# Antibody Fv design against a Methylomonas DUF192 protein

Target, a DUF192 domain-containing protein from Methylomonas sp.: MNIRFIRIIHSLVFLLNAPASYPDNLLKPGVISFTNDLTLHVEIADTQELREFGLMQRTTLENNAGMLFVYPDEDVRGVWMKNTLLALDVLFLSETGKIVSMLQNLQPCKQSPCSIYSSHQKAQFMLEVNAGFIARHTIKLGQDVMLDYQHTMP

Starting Fv, with heavy (HC) and light (LC) chains each numbered sequentially: VH: QVQLVESGGGVVQPGRSLRLSCAASGFTFNNYDMHWVRQAPGKGLEWVAIIKFLEGTKYYADSVKGRFTISRDNSKNTLHLQMNSLRAEDTAIYYCARDKFGEFHHISTFVMAVWGQGTTVTVSS VL: QSVLTQPPSVSEAPRQRVTISCSGSSSNIGNDSVNWYQQFPGKAPKLLIYYNSKRHSGVSDRFSGSKSGTSASLAISGLQSEDEAYYYCAAKDYKLKQGVFGGGTKLTVL

Predicted structure:
Amino acid sequence: MNIRFIRIIHSLVFLLNAPASYPDNLLKPGVISFTNDLTLHVEIADTQELREFGLMQRTTLENNAGMLFVYPDEDVRGVWMKNTLLALDVLFLSETGKIVSMLQNLQPCKQSPCSIYSSHQKAQFMLEVNAGFIARHTIKLGQDVMLDYQHTMP
Amino acid sequence: QVQLVESGGGVVQPGRSLRLSCAASGFTFNNYDMHWVRQAPGKGLEWVAIIKFLEGTKYYADSVKGRFTISRDNSKNTLHLQMNSLRAEDTAIYYCARDKFGEFHHISTFVMAVWGQGTTVTVSS
Amino acid sequence: QSVLTQPPSVSEAPRQRVTISCSGSSSNIGNDSVNWYQQFPGKAPKLLIYYNSKRHSGVSDRFSGSKSGTSASLAISGLQSEDEAYYYCAAKDYKLKQGVFGGGTKLTVL
């Protein structure tokens, strides 16, 4: 049951680009370092609830920003674009931070059924960034990245 | 509505085989990870196996590895459990269960949201 | 034996609160989340709580879950006779790559 409320609010500057309904745990920041001056500032999704929400409802994402999905184990991973408003590139990383799989230019999915894309390789991390990142920075399979983050603790 | 119905249980002698089936309806079967869970008489629940939607990856409990095989037929919306080299300790009610499929990113939660009514396997001589 | 440890039984009077504990390890409860199932005699289990504390659709707010470290708790407030059942905690064990259950707790409403 969808209930829609229309409200007129006088002071909305403070609320611009506020995330929709995130889980109770606040997303912690992290840093992903590629070679030579390429650095991403990421939000960390390291619980089942945070990983399921992901980048849903986001209308903007800075080109030097992204989301790092952290899993408890290394396994084949899936991603889909349901309820995601941004076009994304996706990097799948091994437990050591090696890029083992990449997906380019995934488009928002507005109508079910949505495609599920596979990493095809075991990965412990998934990194979502704006579409075009892989091409713009000439990202290569097998490339290592450095992950600097703290786990979200319930 | 969403329904899972198990079949194929029965009484068999040790060392024999059985094949269980689970007929699914009311949802898009292909999109879900599926489980088998069993319960011996008077005992608690024991997780048996999963077959994942993604790549068809399978994992098994140690008690059944090498003897049981989970599989799925997406064209018939059925889940199967092939049980070989059955032992007395395999006597149980076997439940089919559907994992929770997120409407969000990153499915496969090991959360069993929908259950069948079970089918009984008795292994005795 | 069960990978997750639960008391075999708990009892409490009607309208009181009861807590059912579940103890695991860093490779299961400590690594992600715990789920809880209710089972009445002769019936299939049903999901009560997932992701440590989220109630499944249709579950009364008298049921709540929590997790601390490698342990978890199911609390039932305002006990009613229809709450008499077996309760199981469950998790994924990331080292074994398997689902794991507790041994189950029989709740008796006195």

All structures and binding effects here are computational predictions, not measurements.

## CDR-H3 and the light-chain loops

Trial 1 pairs HC N31Q in CDR-H1 with HC I107L in CDR-H3, and the prediction is essentially unchanged. Neither original residue touches the target consistently, whereas Q31 rests against target I116 and L107 against target G78. The added packing brings no evident benefit, and the starting design remains the incumbent.

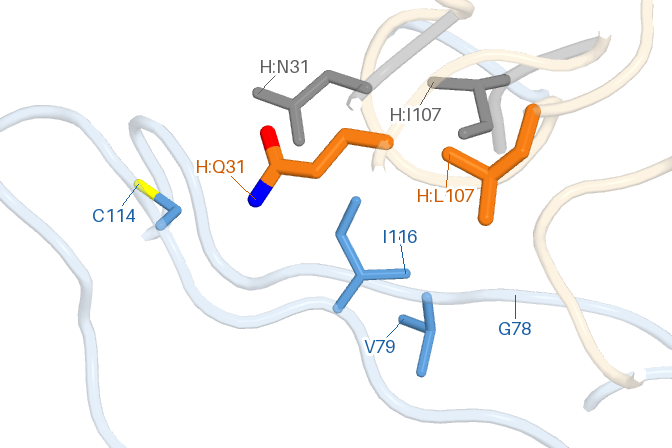
HC I107L and N31Q near target G78, V79 and I116, with old side chains gray, new ones orange and target residues blue. In every panel, a dashed line is a polar contact in that particular model; the text counts only contacts that most of the models share.

Trial 2 combines HC F101L and E103S with LC D32Y and K97N, and underperforms in silico. LC Y32 hydrogen-bonds to target D73 but gives up the aspartate's salt bridge with target R51, while LC N97 loses the lysine's bridge to D73. HC L101 keeps target W80 but not I116, and HC 103 remains marginal. The lost charge pairs are a plausible cause.

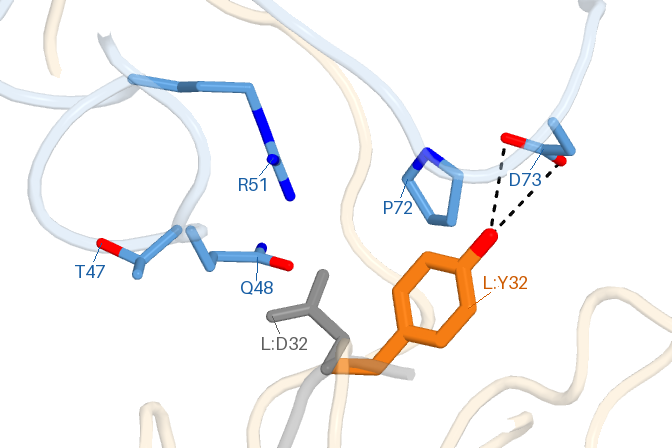
LC D32Y beside target Q48, R51, P72 and D73.

In trial 3, HC F101D and G102R with LC D32G and Y94D come out behind in the prediction. HC R102 takes over the packing on target W80 and I116 that position 101 abandons. LC G32 loses contact altogether, including the bridge to target R51, and LC D94 puts an acid beside target D73, where repulsion is likely.

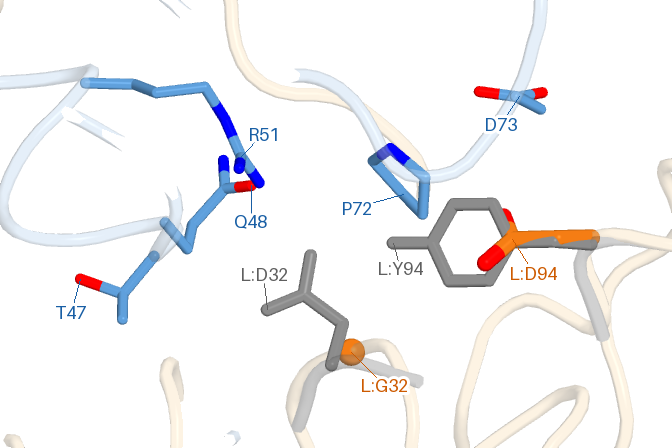
LC Y94D and D32G with target Q48, R51, P72 and D73.

Trial 4 introduces HC G102P, F104S and I107L with LC N31S, a set expected to enhance affinity. HC P102 meets target E52, and L107 reaches target I116. The smaller HC S104 keeps target M56 but drops the contacts with E52 and W80, while LC 31 stays against target P72. Proline may stiffen CDR-H3 and serine may ease crowding, though no substitution can be credited alone. This design becomes the incumbent.

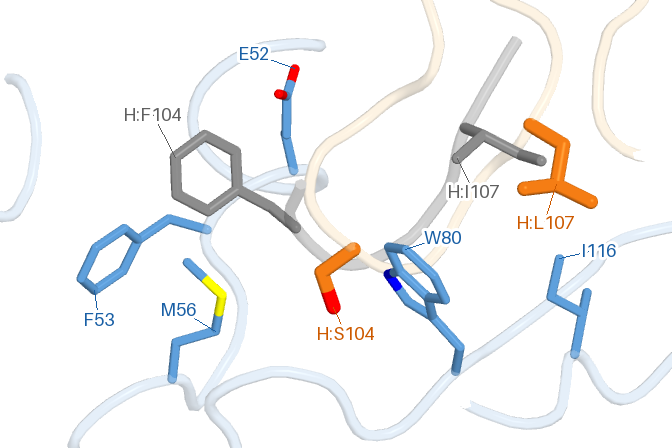
HC F104S and I107L among target E52, M56, W80 and I116.

## CDR-H2 and CDR-L1

With HC F53V, L54A and E55Y plus LC D32G, trial 5 falls far behind in the prediction. HC V53 leaves target I116, and A54 keeps only V76 from a patch that also included target R77, G78 and S118. HC Y55 lacks the glutamate's hydrogen bonds to target S118 and H120, and the LC 32 bridge to target R51 disappears. The Fv shifts, probably because both chains lose footholds together.

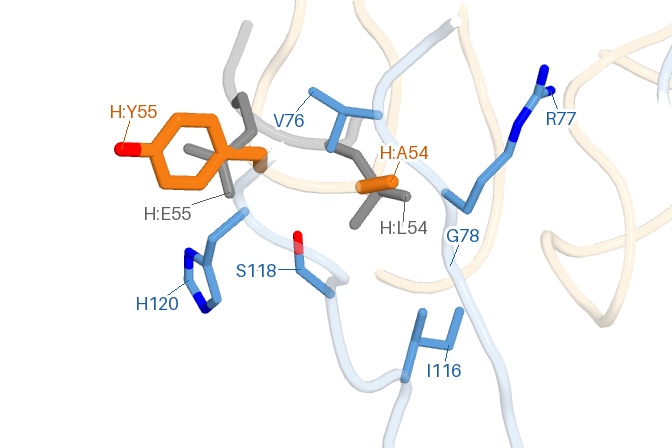
HC L54A and E55Y facing target V76, R77, G78, S118 and H120.

## CDR-H3 and its neighbors

Trial 6, HC H105G with LC D32N, is expected to reduce affinity. The histidine packs against target F69 and hydrogen-bonds to target E128, whereas glycine offers only a backbone bond to target Y71. LC N32, similar in shape to aspartate but neutral, loses target Q48 and R51 and merely grazes P72. Either loss could explain the result.

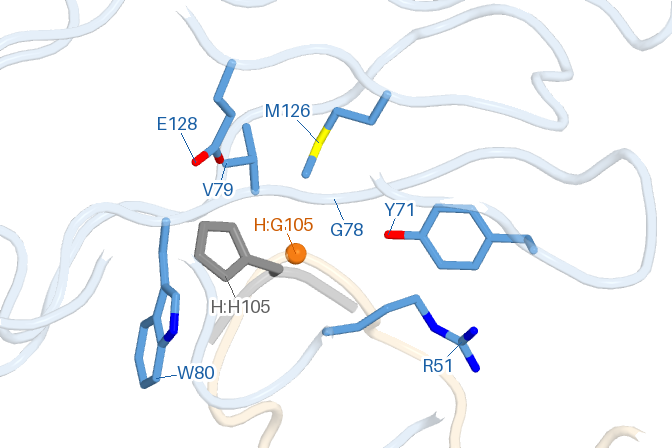
HC H105G with target Y71, W80 and E128.

HC F101E, alone in trial 7, outperforms the incumbent in silico and is carried forward. Glutamate preserves the packing on target W80 and adds a salt bridge with target K82. Its extra methylene may give it a reach that the aspartate of trial 3 lacks, although the surrounding residues differ there.

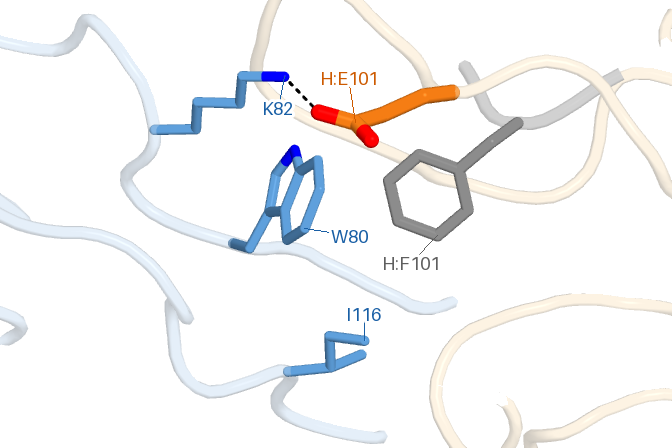
HC F101E next to target W80, K82 and I116.

Trial 8 makes HC E103R and S108D, and comes out ahead in the prediction. R103 keeps the backbone hydrogen bonds to target E52 and N83 and the packing on E52 and M56, without placing a negative charge beside E52. D108 forms a salt bridge with target R77, where serine had no lasting contact. Better charge matching probably accounts for the gain, and both substitutions join the incumbent.

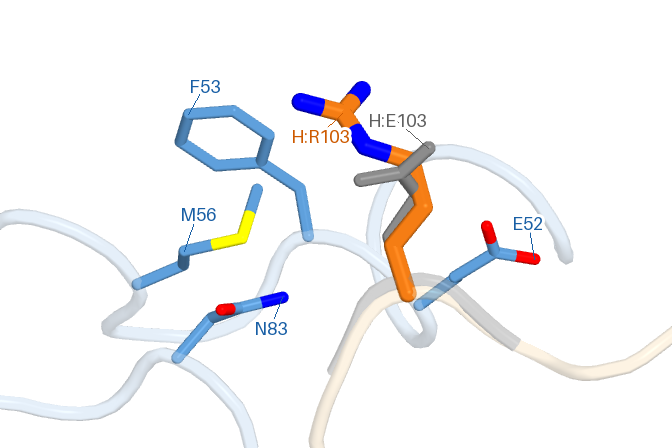
HC E103R beside target E52, M56 and N83.

## Contacts across CDR-H2, CDR-H3 and the light chain

HC E55G with LC Y94S, in trial 9, is expected to reduce affinity sharply. LC S94 still touches target P72 and D73, but HC G55 loses the packing on target V76 and H120 and the hydrogen bonds to S118 and H120. The binder moves, and HC L54 leaves its patch. Together with trial 5, this suggests that HC E55 anchors CDR-H2.

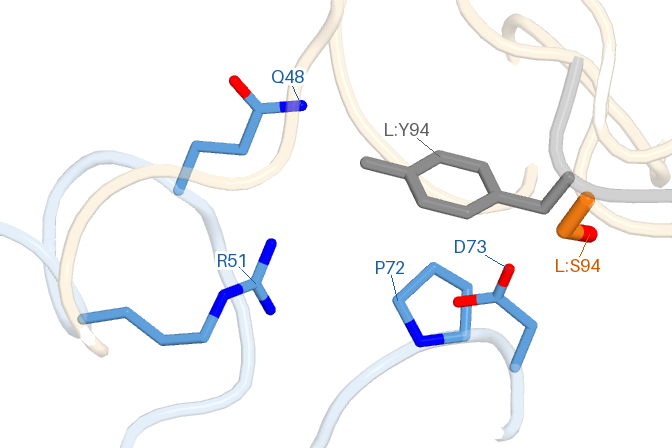
LC Y94S near target P72 and D73.

Trial 10 tests HC S104T with LC S33N and underperforms in silico. In the incumbent, HC S104 hydrogen-bonds to target T84 and the K82 backbone. Threonine loses these bonds and lies against target E52, F53 and M56, perhaps because its methyl group fits poorly in the serine's place. LC N33 touches target Q48 without the former hydrogen bond, which may also contribute.

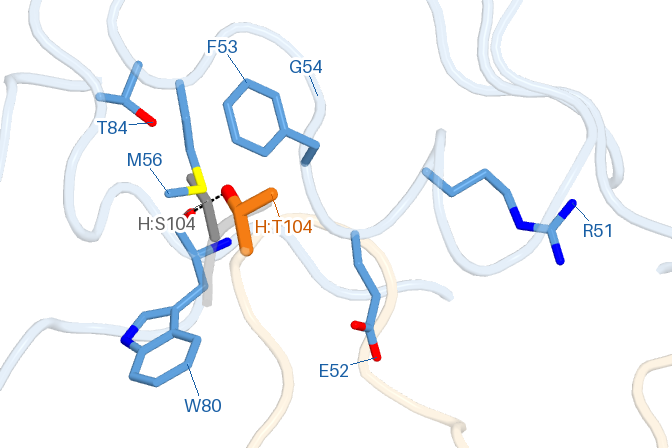
HC S104T among target E52, F53, M56 and T84.

The prediction stays about level in trial 11, with HC Y59R and E101M, so the incumbent stands. R59 turns a hydrogen bond with target D75 into a salt bridge, while M101 keeps target W80 but loses the bridge to K82. The changes may offset each other, or the K82 bridge may be dispensable.

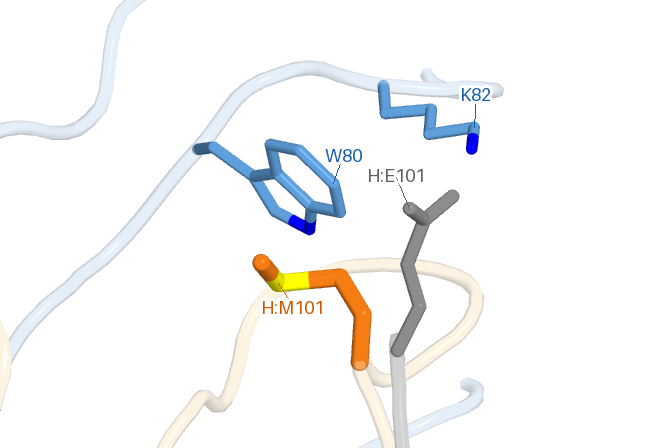
HC E101M with target W80 and K82.

Trial 12, HC D108L with LC K92G, underperforms by a wide margin in silico. The salt bridges from HC 108 to target R77 and from LC 92 to target D73 vanish, and neither replacement holds a contact. The Fv repositions, also parting HC K52 from target D75. These charge pairs appear to orient the binder on the target's D73–R77 stretch.

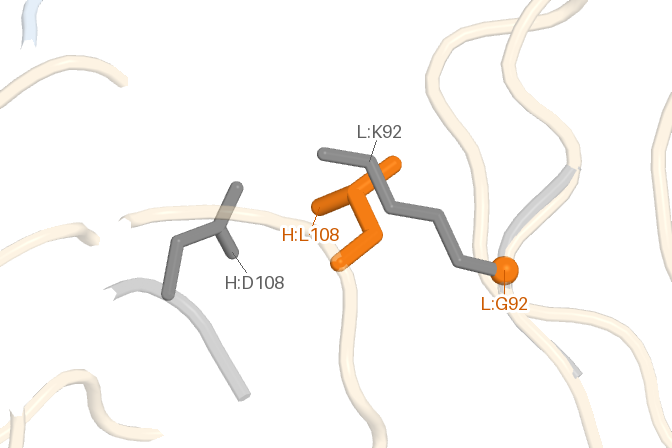
HC D108L and LC K92G, with the old binder laid onto the new pose.

## The heavy-chain loops around target I116 and E52

In trial 13, HC F53N, L54V, S104G and T109Y leave predicted affinity about the same, and none is kept. N53 still meets target I116, and V54 retains target G78 and S118 but not R77. G104 trades the serine's contacts for a backbone bond to target W80, and Y109 adds packing on target E52. Small size may therefore matter more than the hydroxyl at HC 104.

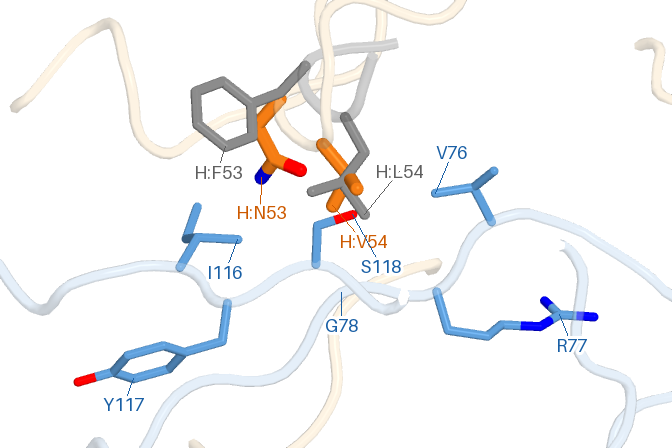
HC L54V and F53N near target R77, G78, I116 and S118.

Trial 14 pairs HC F53V with HC R103Q and draws level with the incumbent in silico, without replacing it. V53 only brushes target I116, suggesting that the aromatic ring is dispensable. Q103 reproduces the arginine's contacts with target E52, M56 and N83, so a positive charge seems unnecessary there.

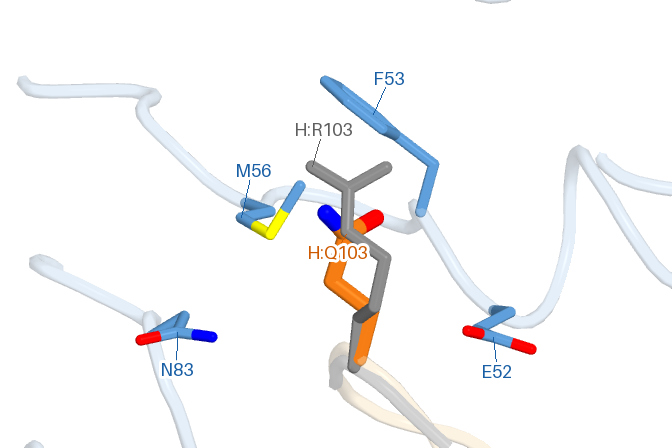
HC R103Q beside target E52, M56 and N83.

## The overall interface

The best design is the incumbent from trial 8, carrying HC F101E, G102P, E103R, F104S, I107L and S108D with LC N31S. It comes out far ahead of the start in the prediction, with a confidently modelled interface.

Final sequence: VH: QVQLVESGGGVVQPGRSLRLSCAASGFTFNNYDMHWVRQAPGKGLEWVAIIKFLEGTKYYADSVKGRFTISRDNSKNTLHLQMNSLRAEDTAIYYCARDKEPRSHHLDTFVMAVWGQGTTVTVSS VL: QSVLTQPPSVSEAPRQRVTISCSGSSSNIGSDSVNWYQQFPGKAPKLLIYYNSKRHSGVSDRFSGSKSGTSASLAISGLQSEDEAYYYCAAKDYKLKQGVFGGGTKLTVL

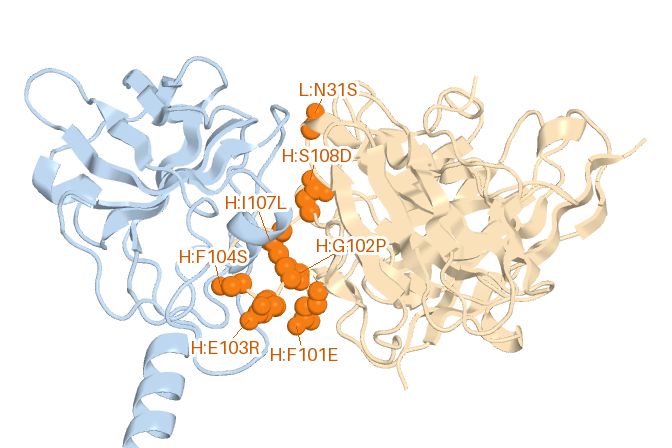
The final complex, with the target pale blue, the binder pale orange and side chains that differ from the start as orange spheres.

The predictions favor matched charges: acids at HC 108 for target R77 and LC 32 for target R51, and lysines at LC 92 and 97 for target D73. Glutamate at HC 101, spanning target W80 and K82, is the only substitution shown to help in isolation. The other preferences are inferred from combined changes.

In CDR-H3, the models favor a long, non-acidic side chain at 103, a small unbranched residue at 104, and histidine at 105 for target F69 and E128, with P102 and L107 packing around target W80. In CDR-H2, they favor an aliphatic residue at 54 against target G78 and S118, and glutamate at 55 for target S118 and H120, while HC 53 is tolerant. Designs fare worst in silico when they strip the hydrogen bonds of HC E55 or the charge pairs to target D73 and R77, and new acids close to target E52 or D73 also look best avoided.